Minibinder replacements against a flavin reductase like protein

The target is a flavin reductase like domain-containing protein from Mycobacteriaceae.

Target sequence: MTAASSEAEVLDMIPIAAAVITSGTAAEPAGFTGSVWGEPRNPGWLAVPVSAESSTLPIAEATGRVGVNVLGAHGRPLVAAFTKRVERSAQRFCGVEWTFRDGVPVLNDGIAWFACALDAVVPFGTYRMMMCRIEHSEIRSRHSPLVWVNGRGVPAGEPTTEALR

Starting binder sequence: SPEDTSMGVAVRLMREAGARGDDDRQQALAVVAMTVSRYPEFKYLTADQLRRLADAYLAGGRRILTVDEIRAILRRS

Predicted complex (target, then binder):
Amino acid sequence: MTAASSEAEVLDMIPIAAAVITSGTAAEPAGFTGSVWGEPRNPGWLAVPVSAESSTLPIAEATGRVGVNVLGAHGRPLVAAFTKRVERSAQRFCGVEWTFRDGVPVLNDGIAWFACALDAVVPFGTYRMMMCRIEHSEIRSRHSPLVWVNGRGVPAGEPTTEALR
Amino acid sequence: SPEDTSMGVAVRLMREAGARGDDDRQQALAVVAMTVSRYPEFKYLTADQLRRLADAYLAGGRRILTVDEIRAILRRS
């Protein structure tokens, strides 16, 4: 009998963008480390998976606003800050530089950000998919993005001049 | 505008289905919308077209529709 990889092990090989998803108010910000789907050929929308038990999800539903903060290659401290267990989500922002813009917290040290309206929340088992309509976005720096692979954050490689498929 | 694209129309339909508690339809619309967003030829589908795709997805046991299947479904009306 040949051993085979579990489906979970295979899924861990999929590289995903590392992002900090934010919501809340200027007085009481909220956020968590997650990821995002977007299709550049059909811009205007992001889809953000979130655990149904996330403390940020009900906050995002109440405000109707979702920020997406793309992390650069040196963003592991932000991943750590927005993963740690806390009594209140606002505690994750202690020691983090951020500003409240366009109705969302925007992290100063991210490489890009989006401010979105939360237009629908779609159940997928123990997860929800937040359907986010982009209202504003900005590239803050051109540093390599942080990619999450197999439980670790690694920088994206250098762009190639060859066409990618 | 983003609200006029297939995704924008689908999100409105997702909101309507959610208001009725129809989780299956919400999920189907999300999957279909993400599928068609990959292809410029499907950028501006109507609500009726998206409903037909969601119906086909659900009837097919939630199998992802191929481009050819989408084209075939959209020709039938």

All structures and binding outcomes here are computed predictions, and none has been measured.

1. Modeling suggests that, upon A30V, the binder gains a great deal of affinity, and this mutant becomes the working design. Position 30, in helix 2, lies against the target's strand residues V122 and F124 before and after. Valine's two extra methyl groups probably fill this hydrophobic patch better. Nearby, binder Q26 trades a hydrogen bond to the backbone of target V121 for contact with V122.

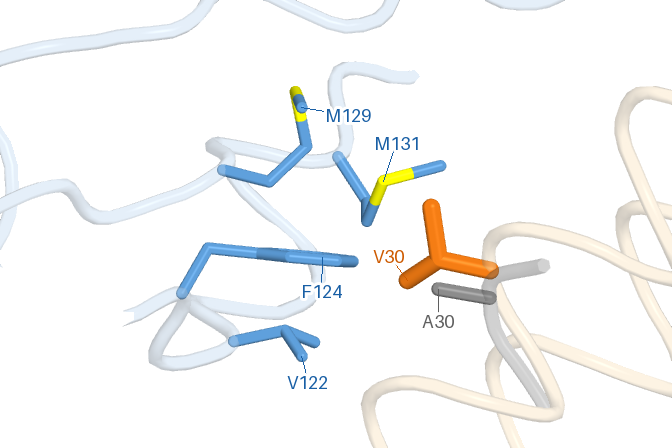
A30V beside target V122, F124, M129 and M131, with the old side chain gray, the new one orange and the target's residues blue. Each close-up shows one of several predicted models, with close polar atoms joined by dashes; the text follows the consensus of the predictions, so the two can differ.

2. Of the working design and the R52A/L74V mutant, the better binder is predicted to be the mutant, so both replacements are carried forward. Positions 52 and 74, in helices 3 and 4, have no lasting contact with the target in either design. The gain may come through the binder's own fold, but the contacts do not explain it.

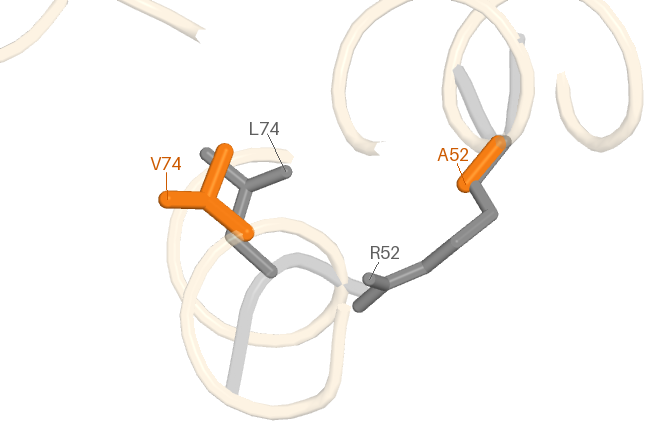
R52A/L74V, with no target residue close enough to be drawn.

3. Following Q27R, the binder is expected to bind much less tightly, and the replacement is dropped. Q27, in helix 2, hydrogen-bonds to the backbone of target P123 and rests against F124. Arginine keeps both interactions and adds packing against P123, so no missing contact accounts for the loss. A longer, charged side chain may be poorly suited to this largely nonpolar spot.

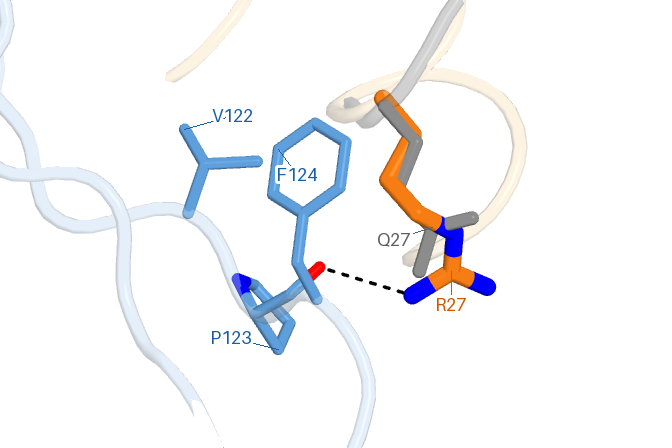
Q27R beside target V122, P123 and F124.

4. Upon P2D/V11I, the modeled binder loses much of its affinity, and the working design stands. P2, in the N-terminal loop, touches target G44, W45 and R133 and makes a backbone hydrogen bond to W45. Aspartate retains only the packing against W45. In helix 1, isoleucine meets target W45, D119 and M131 as valine does. Binder E3 also loses contact with target R133, and binder M7 with target W37. This suggests a loosened N-terminus, though either replacement could be responsible.

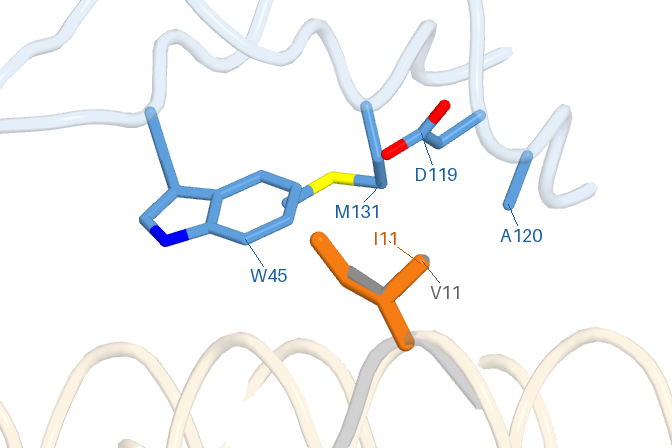
V11I beside target W45, D119, A120 and M131.

5. Between the working design and the R15Y/K43L mutant, the prediction strongly favors the working design, which is kept. R15, in helix 1, hydrogen-bonds to the backbone of target D119, whereas tyrosine only grazes D119 and A120. At loop position 43, leucine touches target N42 as lysine does. The lost hydrogen bond is a plausible cost, but the mutant also removes two positive charges, and these effects cannot be separated.

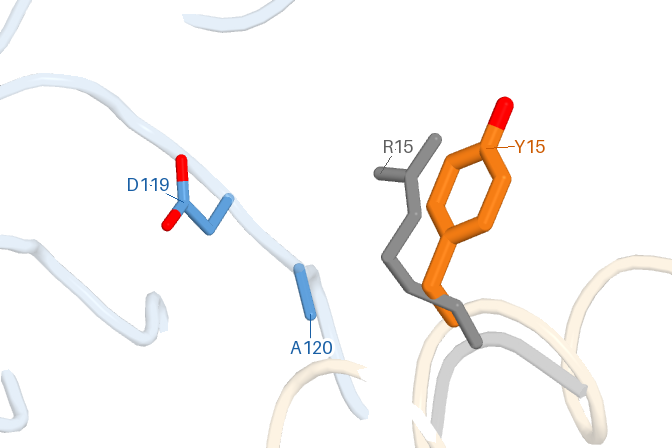
R15Y beside target D119 and A120.

6. Following P2H, the binder is predicted to bind less tightly, so proline stays. Histidine preserves the contacts with target G44, W45 and R133, along with the backbone hydrogen bond to W45. With the contacts unchanged, one possible explanation is that proline's ring holds the loop in a useful shape, which neither histidine nor the earlier aspartate can enforce.

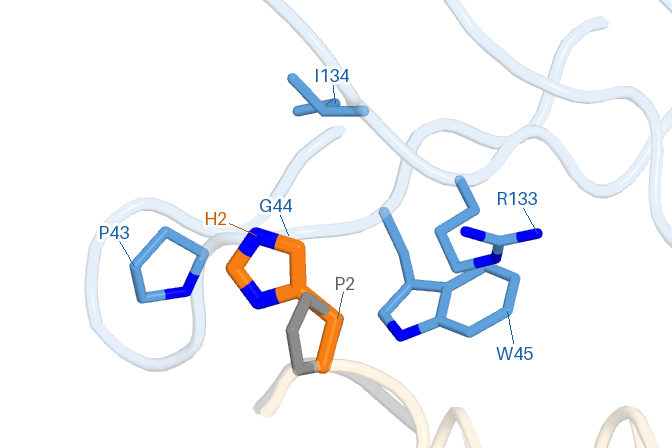
P2H beside target P43, G44, W45, R133 and I134.

7. Modeling suggests that, upon V11D/D23N, affinity falls sharply, and neither replacement is kept. In the working design, V11 sits against target W45, D119 and M131, and D23, in helix 2, touches target P123. The mutant cannot be placed reliably on the target, so its contacts are unknown. Burying a carboxylate between two hydrophobic residues and another aspartate is the likelier problem, although D23N may contribute.

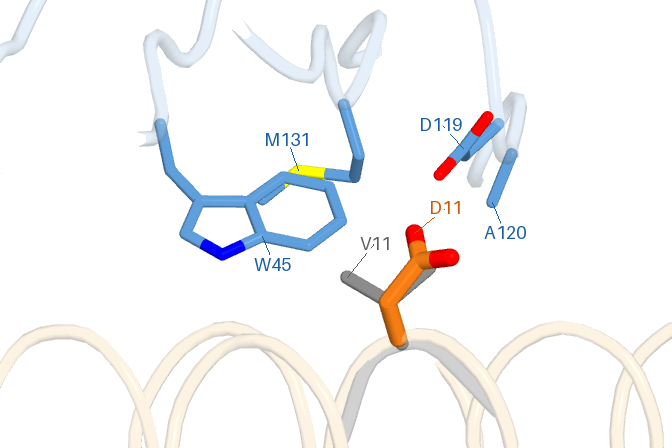
V11D, laid onto the earlier design's pose, beside target W45, D119, A120 and M131.

8. Of the working design and the Q26E/R38A mutant, the better predicted binder by far is the working design, which remains. Both replacements are in helix 2. Glutamate keeps glutamine's contact with target V122 but brings a charge to that nonpolar side chain. R38 lies near the like-charged target R41, while alanine only brushes E39, R41 and N42. Removing that apparent repulsion is not enough to make the pair favorable, and the contacts do not show which replacement is costly.

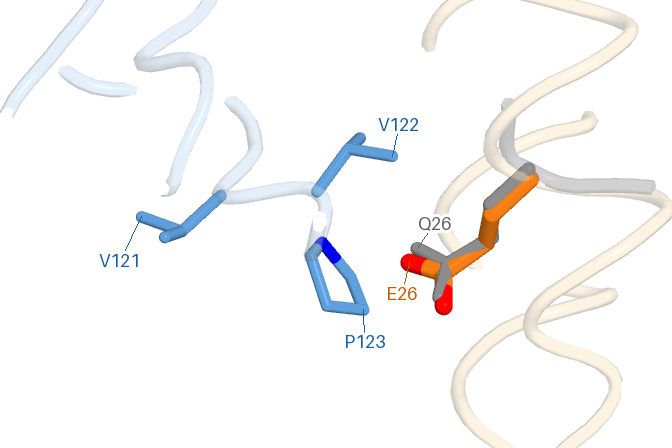
Q26E beside target V121, V122 and P123.

9. Following M34W, the binder is expected to hold the target far less tightly, and methionine is retained. Either side chain at this helix 2 position lies against target W37. With tryptophan, binder M7 loses target W37 and M131, and binder P2 loses target R133, while binder Q26 gains contact with target P123 and a hydrogen bond to the V121 backbone. The bulky ring appears to shift the binder at the expense of helix 1 and the N-terminus.

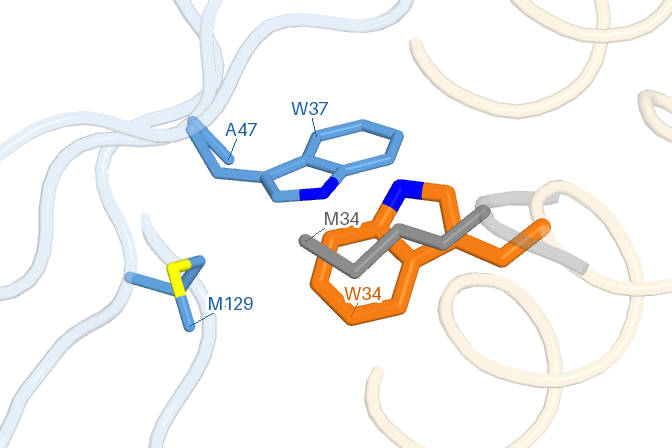
M34W beside target W37, A47 and M129.

10. Upon R15A/Q27V, modeled affinity drops steeply, and the working design is unchanged. R15 and Q27 hydrogen-bond to the target backbone at D119 and P123, respectively, and neither new side chain can form such a bond. The model finds no dependable binding position for the mutant. Losing polar anchors on both helices could explain this, though the share of each is unknown.

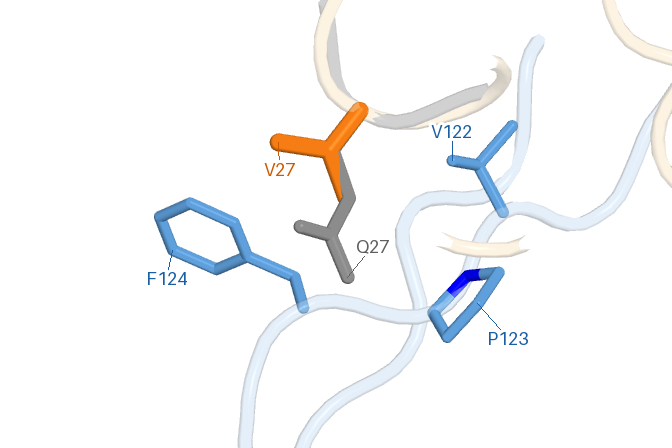
Q27V beside target V122, P123 and F124.

11. Between the working design and the M7P/S37D mutant, the working design is predicted to bind much better, and it stays. M7, in helix 1, contacts target W37, W45 and M131, and S37, in helix 2, contacts target E39 and N42. How the mutant would sit is uncertain. Proline could disturb the helix and give up methionine's hydrophobic reach, while aspartate could repel E39.

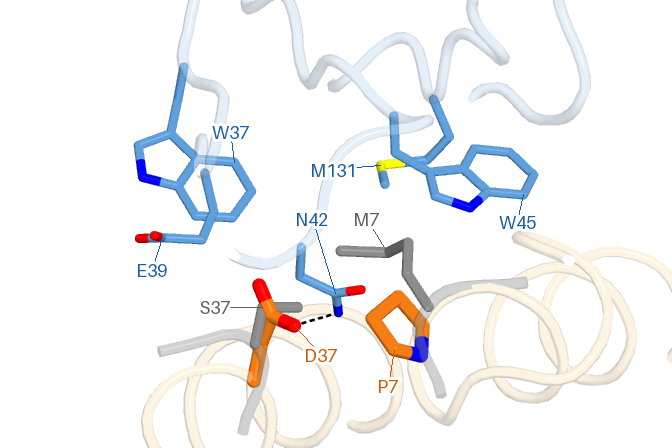
M7P/S37D beside target W37, E39, N42, W45 and M131.

12. Following D23V/P40R, the binder is predicted to bind more tightly, and this mutant becomes the working design. Valine keeps aspartate's contact with target P123, and a nonpolar side chain probably suits the proline ring better. In the loop after helix 2, P40 has no consistent target contact, while arginine lightly touches target R41 and N42. Binder R38 also gains a backbone hydrogen bond to R41, perhaps because the loop is freer to adjust. Neither replacement can be credited alone.

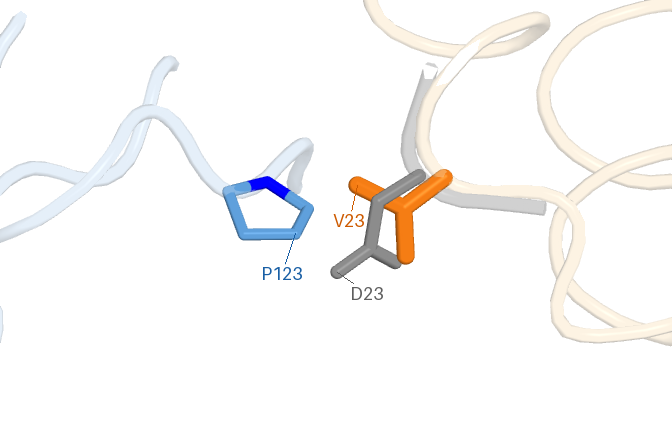
D23V beside target P123.

13. Modeling suggests that, upon V11P, the binder loses a great deal of affinity, so valine stays. Valine fits against target W45, D119 and M131, whereas the mutant has no trustworthy placement. Proline lacks the amide hydrogen needed within a helix and probably distorts helix 1 where it meets the target.

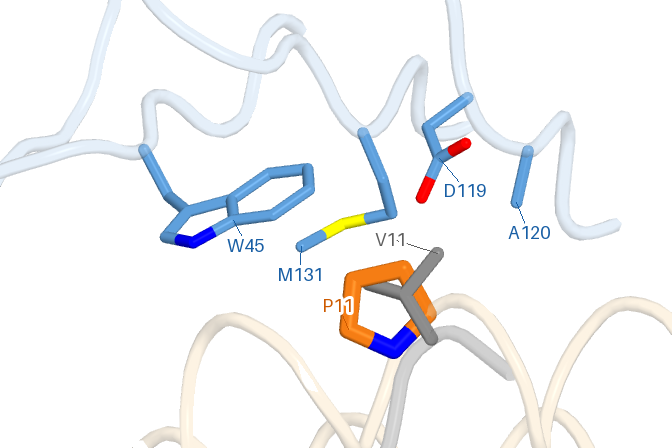
V11P beside target W45, D119, A120 and M131.

14. Of the working design and the K43E mutant, the working design is the far better binder in the model, and it is kept. Lysine rests against target N42, which glutamate scarcely reaches. Binder S37 picks up contact with N42, but binder R38 loses its backbone hydrogen bond to target R41. The charge reversal may unsettle this loop, and a role for lysine's charge would also fit the earlier mutant containing K43L.

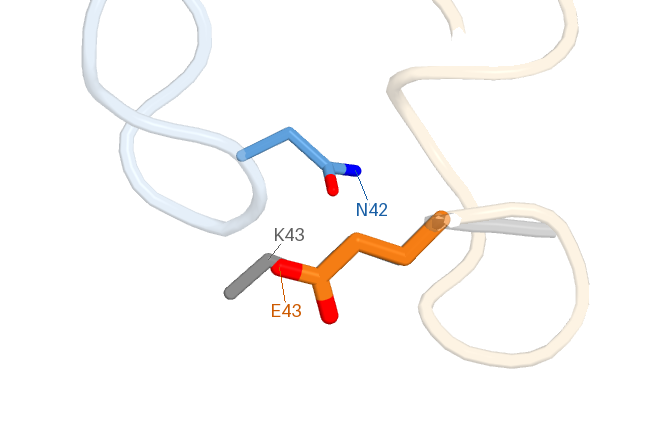
K43E beside target N42.

15. Following E3D/Q26A, the binder is expected to bind less tightly, and both replacements are dropped. E3, in the N-terminal loop, lies against target R133. The shorter aspartate forms a salt bridge with R133 but also comes near the negative charge of target D119. Alanine at 26 still touches target V122, with less surface to offer. Repulsion or thinner packing may outweigh the salt bridge.

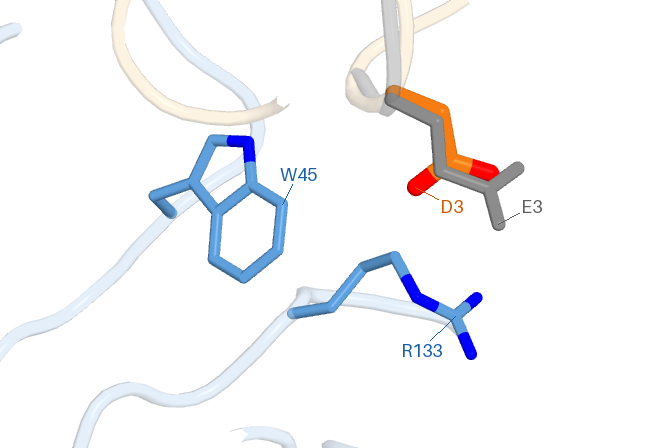
E3D beside target W45 and R133.

16. Upon Q27N, predicted affinity falls a long way, and glutamine stays. Asparagine, one methylene shorter, still touches target F124 but loses the hydrogen bond to the P123 backbone, and binder Q26 loses contact with target V122. Since arginine keeps that bond and also fares badly, the position seems to need both glutamine's reach and its neutral amide.

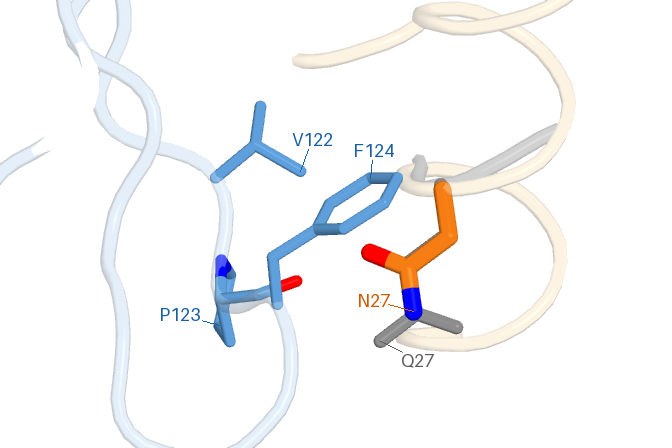
Q27N beside target V122, P123 and F124.

The best design is mutant 12, which carries D23V/A30V/P40R/R52A/L74V. It has a confidently modeled interface and is predicted to bind far better than the starting binder.

Final binder sequence: SPEDTSMGVAVRLMREAGARGDVDRQQALVVVAMTVSRYREFKYLTADQLRALADAYLAGGRRILTVDEIRAIVRRS

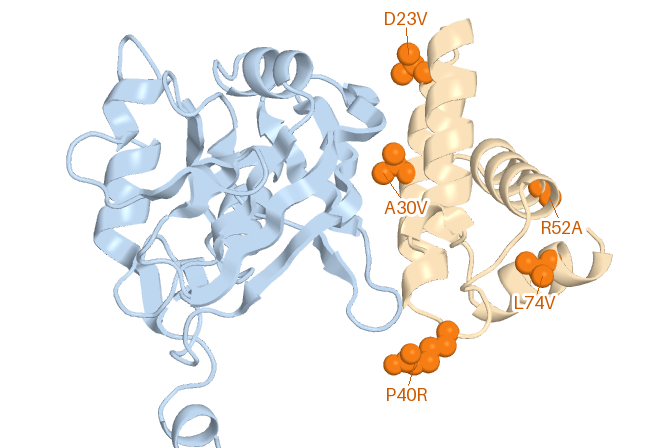
The final complex, with the target pale blue, the binder pale orange and the side chains that differ from the start as orange spheres.

The predictions favor a binder that covers the target's hydrophobic strand residues with moderately sized nonpolar side chains. Binder M7, V11 and M14 together cover target W37, W45, V122 and M131, while binder M34 meets W37. Valine at binder position 30, against target V122 and F124, is the only gain traced to a single replacement. Valine at 23, against target P123, is favored as part of a pair.

Around this core, the predictions favor glutamine at binder position 27, bonded to the target's P123 backbone, proline at 2 against target W45, and lysine at 43 against target N42. Binder R15, bonded to the target's D119 backbone, also looks worth keeping, though it is only replaced in double mutants.

The models disfavor proline within helix 1, tryptophan at 34, and arginine or asparagine at 27. They also disfavor glutamate at 43 and, on weaker evidence from pairs, new acidic residues at 2, 11, 26 and 37.